Student: The target is the addiction module toxin RelE from Coriobacteriaceae: MAYKLEILESARRDEEDIVRYLARDAGSPAAALKFMDELDARAHSIQLSPFSRPLCLDASLAEAGYRSFAIMSYVVLYLVKEDTVYIARIFHQRQDYAGYVYVDESN

The starting minibinder has 77 residues: MTEKQLKFGVEQLERLLGMNITEEEYRRAKQYLEEIAAEVEASGDPAELPVKLIRYYEKFGIDPATAAEVVSEVLSA

In silico complex, binder last:
Amino acid sequence: MAYKLEILESARRDEEDIVRYLARDAGSPAAALKFMDELDARAHSIQLSPFSRPLCLDASLAEAGYRSFAIMSYVVLYLVKEDTVYIARIFHQRQDYAGYVYVDESN
Amino acid sequence: MTEKQLKFGVEQLERLLGMNITEEEYRRAKQYLEEIAAEVEASGDPAELPVKLIRYYEKFGIDPATAAEVVSEVLSA
Repeated sequence: MAYKLEILESARRDEEDIVRYLARDAGSPAAALKFMDELDARAHSIQLSPFSRPLCLDASLAEAGYRSFAIMSYVVLYLVKEDTVYIARIFHQRQDYAGYVYVDESN
Repeated sequence: MTEKQLKFGVEQLERLLGMNITEEEYRRAKQYLEEIAAEVEASGDPAELPVKLIRYYEKFGIDPATAAEVVSEVLSA
């Protein structure tokens, strides 16, 4: 029973911003590479067992079905729909990210 | 990917970042390239290798045109 793994464009951009920051701005290629390795490993683990992680602590994210896992100082938000795991966003743990997740706030 | 291609690929990353990387960073960067190659092999679509390698360099802030040139050189090594 294998789920599909879909990395949404928003998460790809978040990842690129984080890796670039760690490697270039913070001057730590080690941190950038660790982030990349841990993200890939955790995403594959989630793909195998999508419900092994709890729903988000934030009530509105939890109600929408978002789950999360941490990589270093970052939180990865994902959603499981049907047979697919959607990696949606990656935020720094200090951000108030509940307001920036896709919950149809285009208004 | 051959061992020579992997080594050259990490050397290009070091050059593009403009900084010396540690032995451990070198090993981790090389391992990541190995995992990309393994993933493409498992997928059965070899055309994905240049695409995923370009994305690798792009993650570090390398512009797409430079990333594509570097990948072409790496795969020719």

Where do they meet?

Tutor: Mainly, the binder's second and third helices and the loop before the second cover a largely helical site. The target offers nonpolar Val19, Ala23, Pro29, Leu33 and Met36, bordered by charged residues including Glu15, Arg24, Asp37 and Asp40. All structures and effects on binding here are computed, and none has been tested by experiment.

Student: The first step changes the binder by Glu25Asp. What happens?

Tutor: Glu25, in helix 2, rests against target Pro29 and Ala30 and hydrogen-bonds to the Ala30 backbone. The variant is predicted to bind worse. No reliable pose emerges to explain why, and the start remains the parent, our running best.

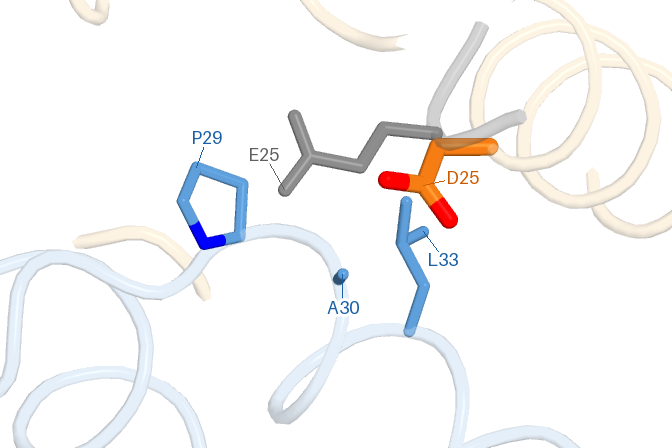
Glu25Asp is shown with the old side chain gray, the new one orange, and target Pro29, Ala30 and Leu33 blue. Dashes in these pictures mark polar contacts in a single prediction; the text counts only contacts that most of the models share.

Student: What about Tyr56Gln, in helix 3?

Tutor: Tyr56 lies against target Met36. Predicted affinity is far lower with glutamine. The binder's placement is uncertain, but a polar amide probably makes a poor substitute for a ring beside methionine.

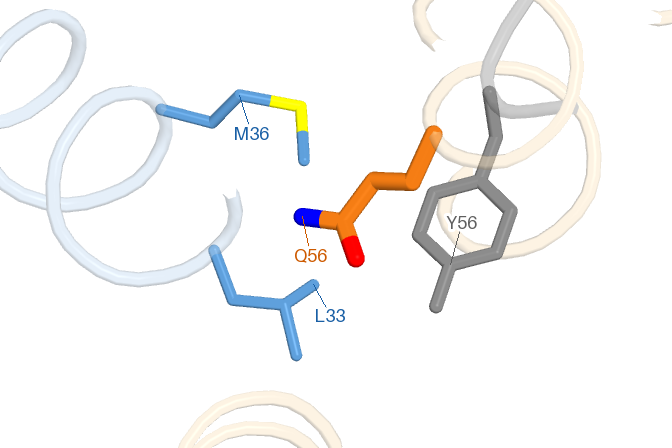
Tyr56Gln appears with target Leu33 and Met36.

Student: And Met19Ser with Ile62Gln, both in loops?

Tutor: Met19 contacts target Gly27 and Pro29, while Ile62 grazes target Arg24. The pair is predicted to impair binding greatly, leaving no dependable pose. Lost nonpolar contact may matter, though neither change is isolated.

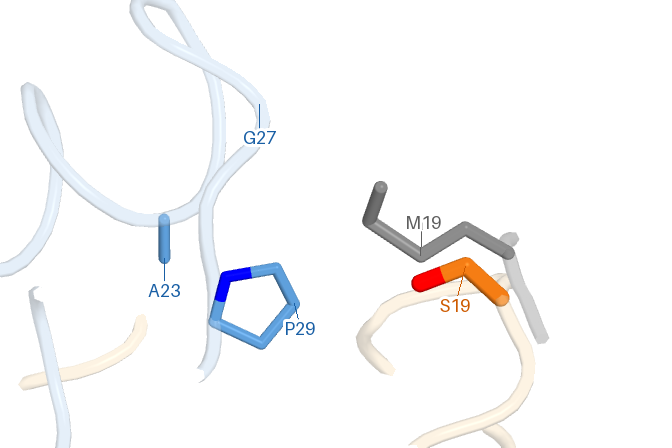
Met19Ser is drawn with target Ala23, Gly27 and Pro29.

Student: How does Glu25Met with Tyr32Ile fare?

Tutor: Glu25 has its hydrogen bond to target Ala30; Tyr32, also in helix 2, touches target Met36 and Asp40 and hydrogen-bonds to the latter. This variant is predicted to bind much worse. Its pose is unresolved, but neither new side chain can supply those bonds, which may contribute.

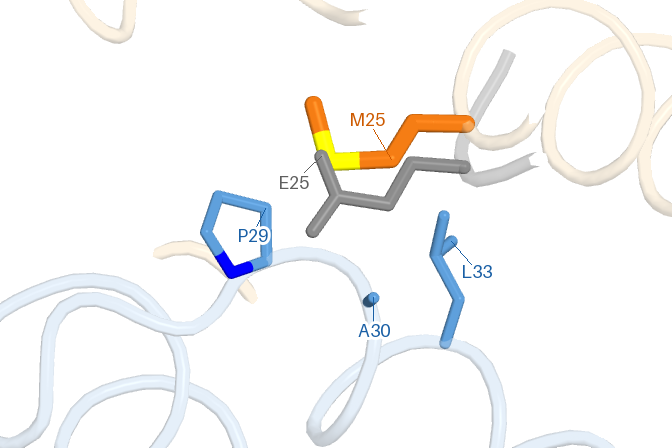
Glu25Met appears with target Pro29, Ala30 and Leu33.

Student: What does Tyr56Phe do?

Tutor: It removes the hydroxyl from the ring against target Met36. Predicted affinity is far higher, and this becomes the parent. Phe56 keeps the same contact, so contacts alone don't explain the gain. Given the glutamine result, I infer that this spot prefers a wholly nonpolar ring.

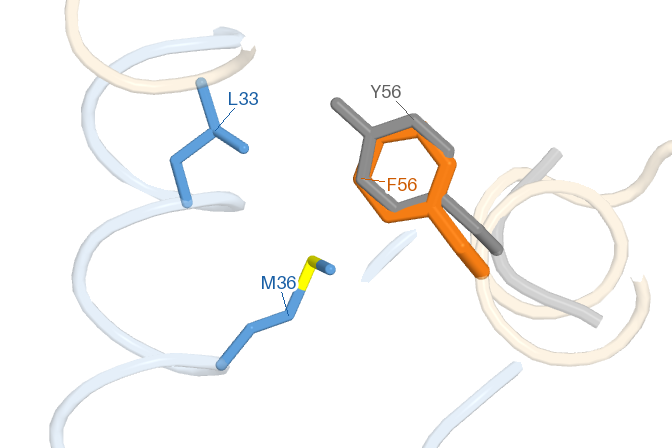
Tyr56Phe is shown with target Leu33 and Met36.

Student: And Glu25Asp on this parent?

Tutor: Glu25 still meets target Pro29 and Ala30, with the backbone hydrogen bond. Shortening it is predicted to impair binding severely. Asp25 retains those interactions, leaving the drop unexplained.

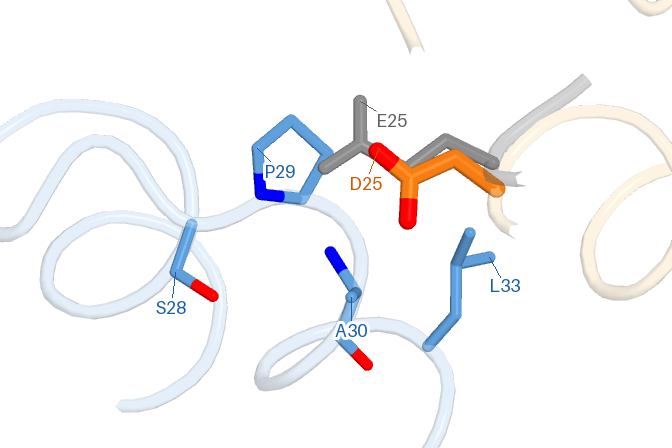
Glu25Asp is drawn with target Ser28, Pro29, Ala30 and Leu33.

Student: What about Phe60Met?

Tutor: From helix 3, Phe60 spans target Val19, Ala23, Leu33 and Met36. The methionine variant is predicted to bind far worse and cannot be placed reliably. A flexible chain probably fills this patch less well than a broad, rigid ring.

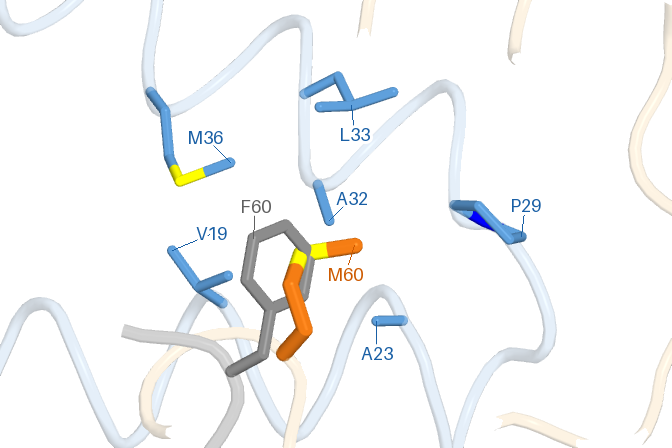
Phe60Met appears with target Val19, Ala23, Pro29, Ala32, Leu33 and Met36.

Student: Suppose Tyr32Ser comes with Lys59Gln?

Tutor: Tyr32 here contacts target Met36, Asp37 and Asp40. Lys59, in helix 3, lies along target Glu15, Val19 and Met36, forming a salt bridge with Glu15. Predicted affinity is much lower, with no trustworthy pose. Losing the ring, the charge or both could be responsible.

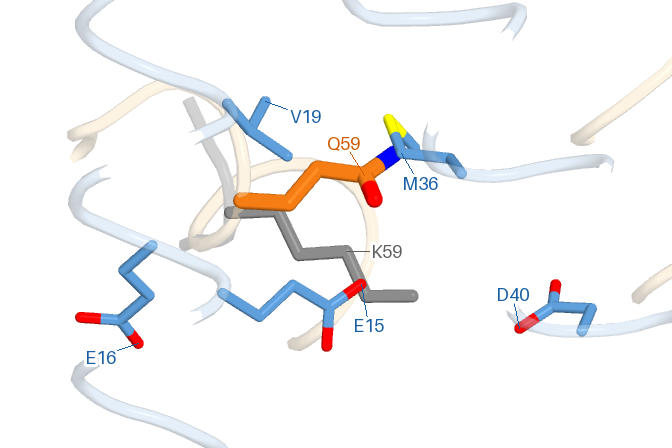
Lys59Gln is laid onto the parent's pose with target Glu15, Glu16, Val19, Met36 and Asp40.

Student: And Leu16Tyr with Ala29Gly?

Tutor: Leu16, in helix 1, makes a backbone hydrogen bond to target Arg24, and Ala29, in helix 2, touches target Leu33. Together the changes are predicted to impair binding greatly. Both new residues only skim those partners, although binder Phe56 gains contact with Leu33. Glycine may also destabilize the helix.

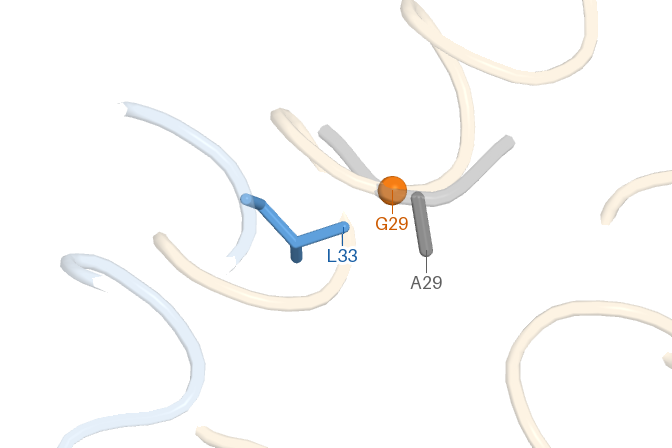
Ala29Gly is shown with target Leu33.

Student: What comes of Leu17Asp with Glu58Val?

Tutor: Leu17, in helix 1, leans on target Arg24; Glu58, in helix 3, sits near the like-charged target Glu16. Predicted affinity is far lower. Asp17 forms a salt bridge with Arg24 and Val58 brushes Glu16, but binder Met19 loses target Gly27. Better charge matching may not repay lost packing.

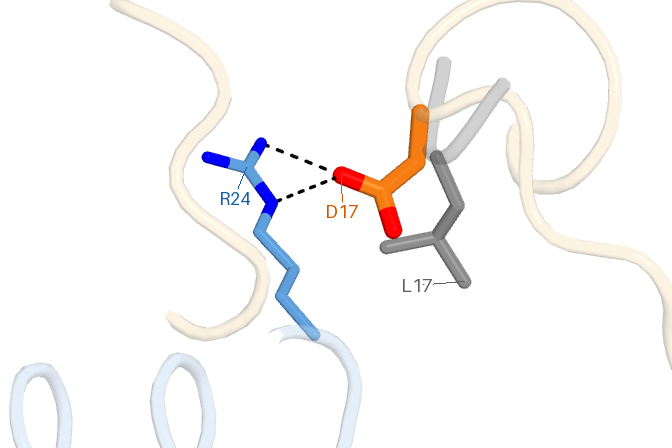
Leu17Asp appears with target Arg24.

Student: How about Phe56Ser with Phe60Val?

Tutor: Both rings touch target Met36, with Phe60 also covering the surrounding patch. The variant is predicted to bind much worse. There is no clear pose, but such small replacements probably leave that nonpolar surface poorly covered.

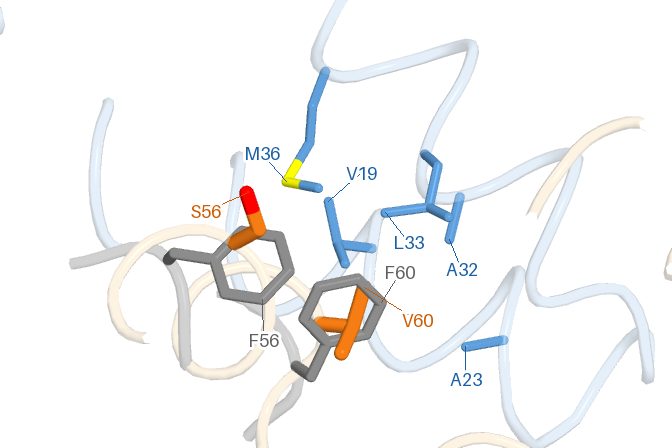
Phe60Val and Phe56Ser are drawn with target Val19, Ala23, Ala32, Leu33 and Met36.

Student: And Lys59Met alone?

Tutor: Lys59 combines nonpolar contact with its salt bridge to target Glu15. Predicted affinity is far lower with methionine, and the pose is uncertain. Since methionine is long but uncharged, the charge seems important.

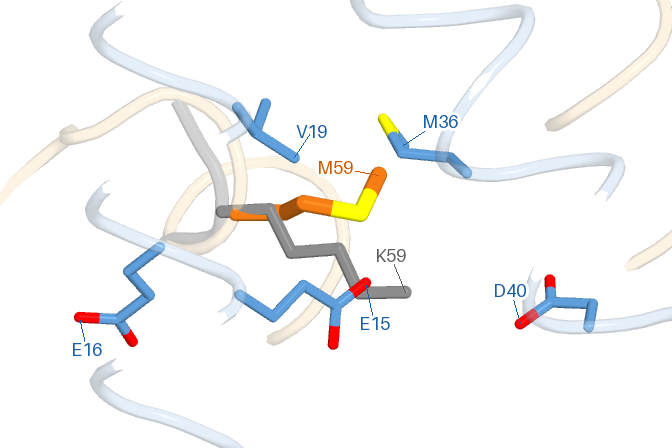
Lys59Met is overlaid on the parent's pose with target Glu15, Glu16, Val19, Met36 and Asp40.

Student: What about Ile21Phe with Glu35Lys?

Tutor: Loop residue Ile21 touches target Pro29, and Glu35, in helix 2, sits near another acid, target Asp37. This step is predicted to improve binding, so both changes join Phe56 in the parent. Phe21 keeps the proline contact, while Lys35 forms salt bridges with target Asp37 and Asp40. Turning repulsion into attraction plausibly helps, but the credit cannot be divided.

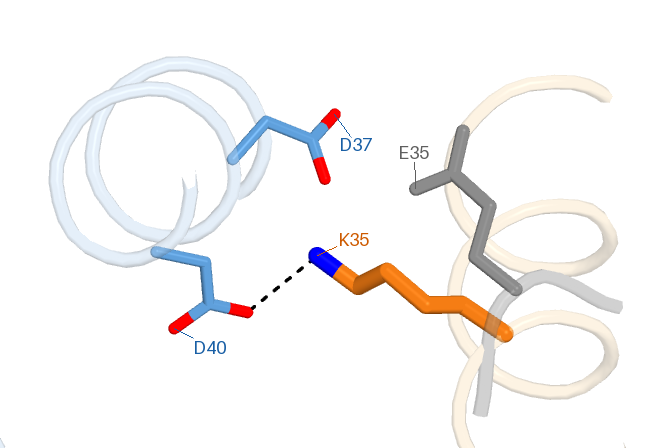
Glu35Lys is shown with target Asp37 and Asp40.

Student: What does Lys59Ala do?

Tutor: Lys59 still reaches target Glu15, Val19 and Met36. With alanine, the design is predicted to bind far worse. Ala59 makes only glancing contact with target Glu16, Val19, Arg20 and Met36. As with methionine, the missing salt bridge is a likely cause.

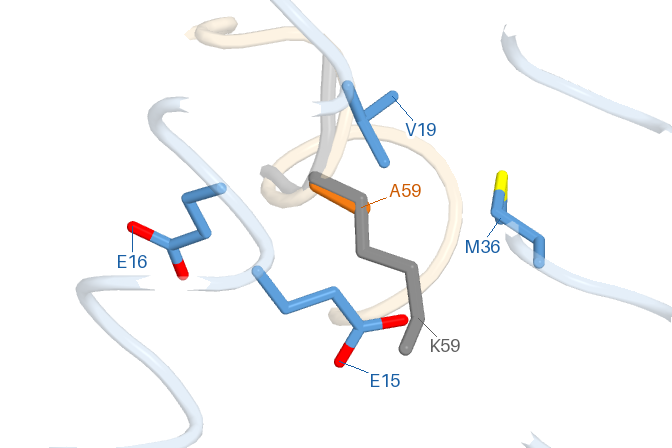
Lys59Ala appears with target Glu15, Glu16, Val19 and Met36.

Student: And Leu16Glu?

Tutor: In this parent, Leu16 hardly reaches target Arg24. Predicted affinity is about the same, and the parent stays. Glu16 is equally peripheral, which may explain the tolerance; elsewhere, binder Tyr32 gains contact with target Asp37.

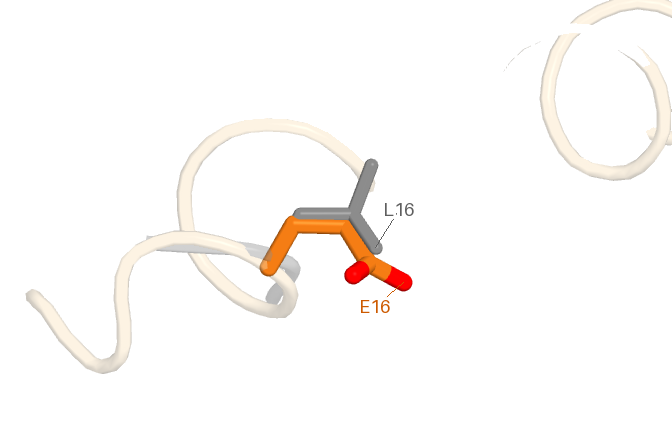
Leu16Glu is shown with no target residue close enough to draw.

Student: How does Glu25Asp fare with Phe21 and Lys35 present?

Tutor: Glu25 again touches target Pro29 and Ala30, hydrogen-bonding to the latter's backbone. Here the variant is predicted to bind better and becomes the parent. Asp25 keeps the bond and the Pro29 contact but packs less against Ala30. Binder Met19 gains target Ala23, binder Arg28 gains target Ala30 and Lys34, and binder Lys59 loses target Val19. Since this change hurt earlier parents, its benefit probably depends on how the surrounding interface settles.

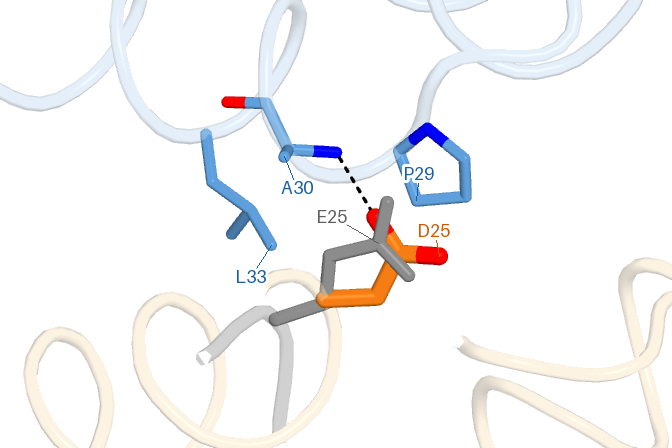
Glu25Asp is drawn with target Pro29, Ala30 and Leu33.

Student: What about Arg28Asp with Phe60Val?

Tutor: Arg28, in helix 2, lies across target Ala30, Leu33 and Lys34, while Phe60 covers the nonpolar patch. Predicted affinity is much lower, without a reliable pose. That fits the other replacements of Phe60, though losing the arginine could also contribute.

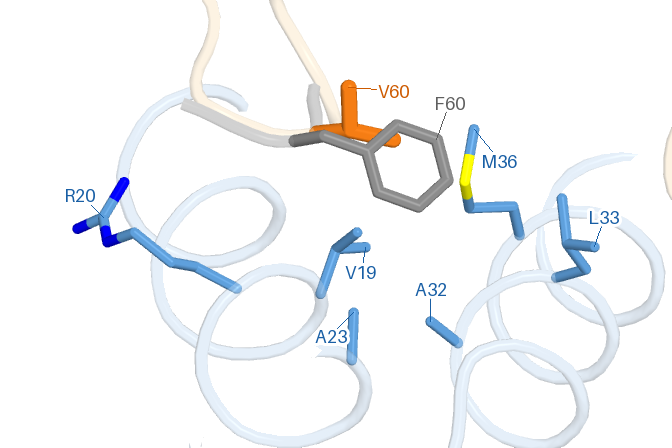
Phe60Val appears with target Val19, Arg20, Ala23, Ala32, Leu33 and Met36.

Student: And Phe21Val?

Tutor: Phe21 rests on target Pro29. The change is predicted to impair binding sharply. Val21 has no consistent target contact, and binder Met19 loses target Ala23. Valine is probably too short to reach the proline as isoleucine and phenylalanine do.

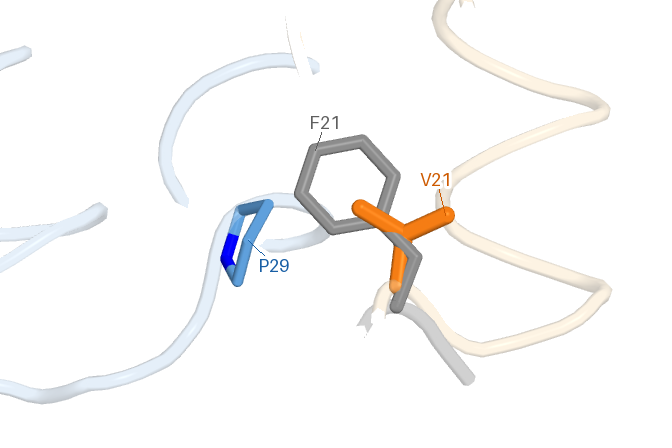
Phe21Val is shown with target Pro29.

Student: Which design ranks best overall?

Tutor: The one carrying Ile21Phe, Glu25Asp, Glu35Lys and Tyr56Phe. It has a confidently modeled interface and is predicted to bind far better than the start: MTEKQLKFGVEQLERLLGMNFTEEDYRRAKQYLEKIAAEVEASGDPAELPVKLIRFYEKFGIDPATAAEVVSEVLSA

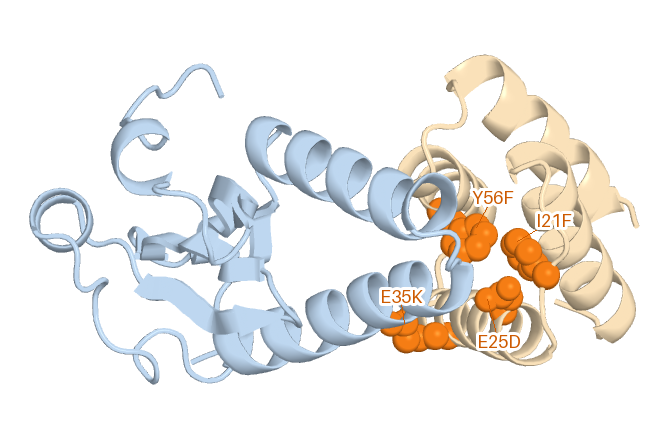
The final complex shows the target in pale blue, the binder in pale orange, and side chains that differ from the start as orange spheres.

Student: So what does this target want from a binder?

Tutor: The predictions favor nonpolar rings at binder positions 56 and 60, over target Leu33 and Met36, and sizable nonpolar side chains at 19 and 21, around target Pro29. Against the target's acids, they favor binder Lys59 by Glu15 and, on evidence from paired changes only, binder Tyr32 and Lys35 by Asp37 and Asp40. Binder position 25 suits an acid that bonds to the target's Ala30 backbone, with the preferred length depending on context.

They disfavor shrinking the central rings or making them polar, removing the charge at 59, and accepting a new salt bridge without checking what packing it costs.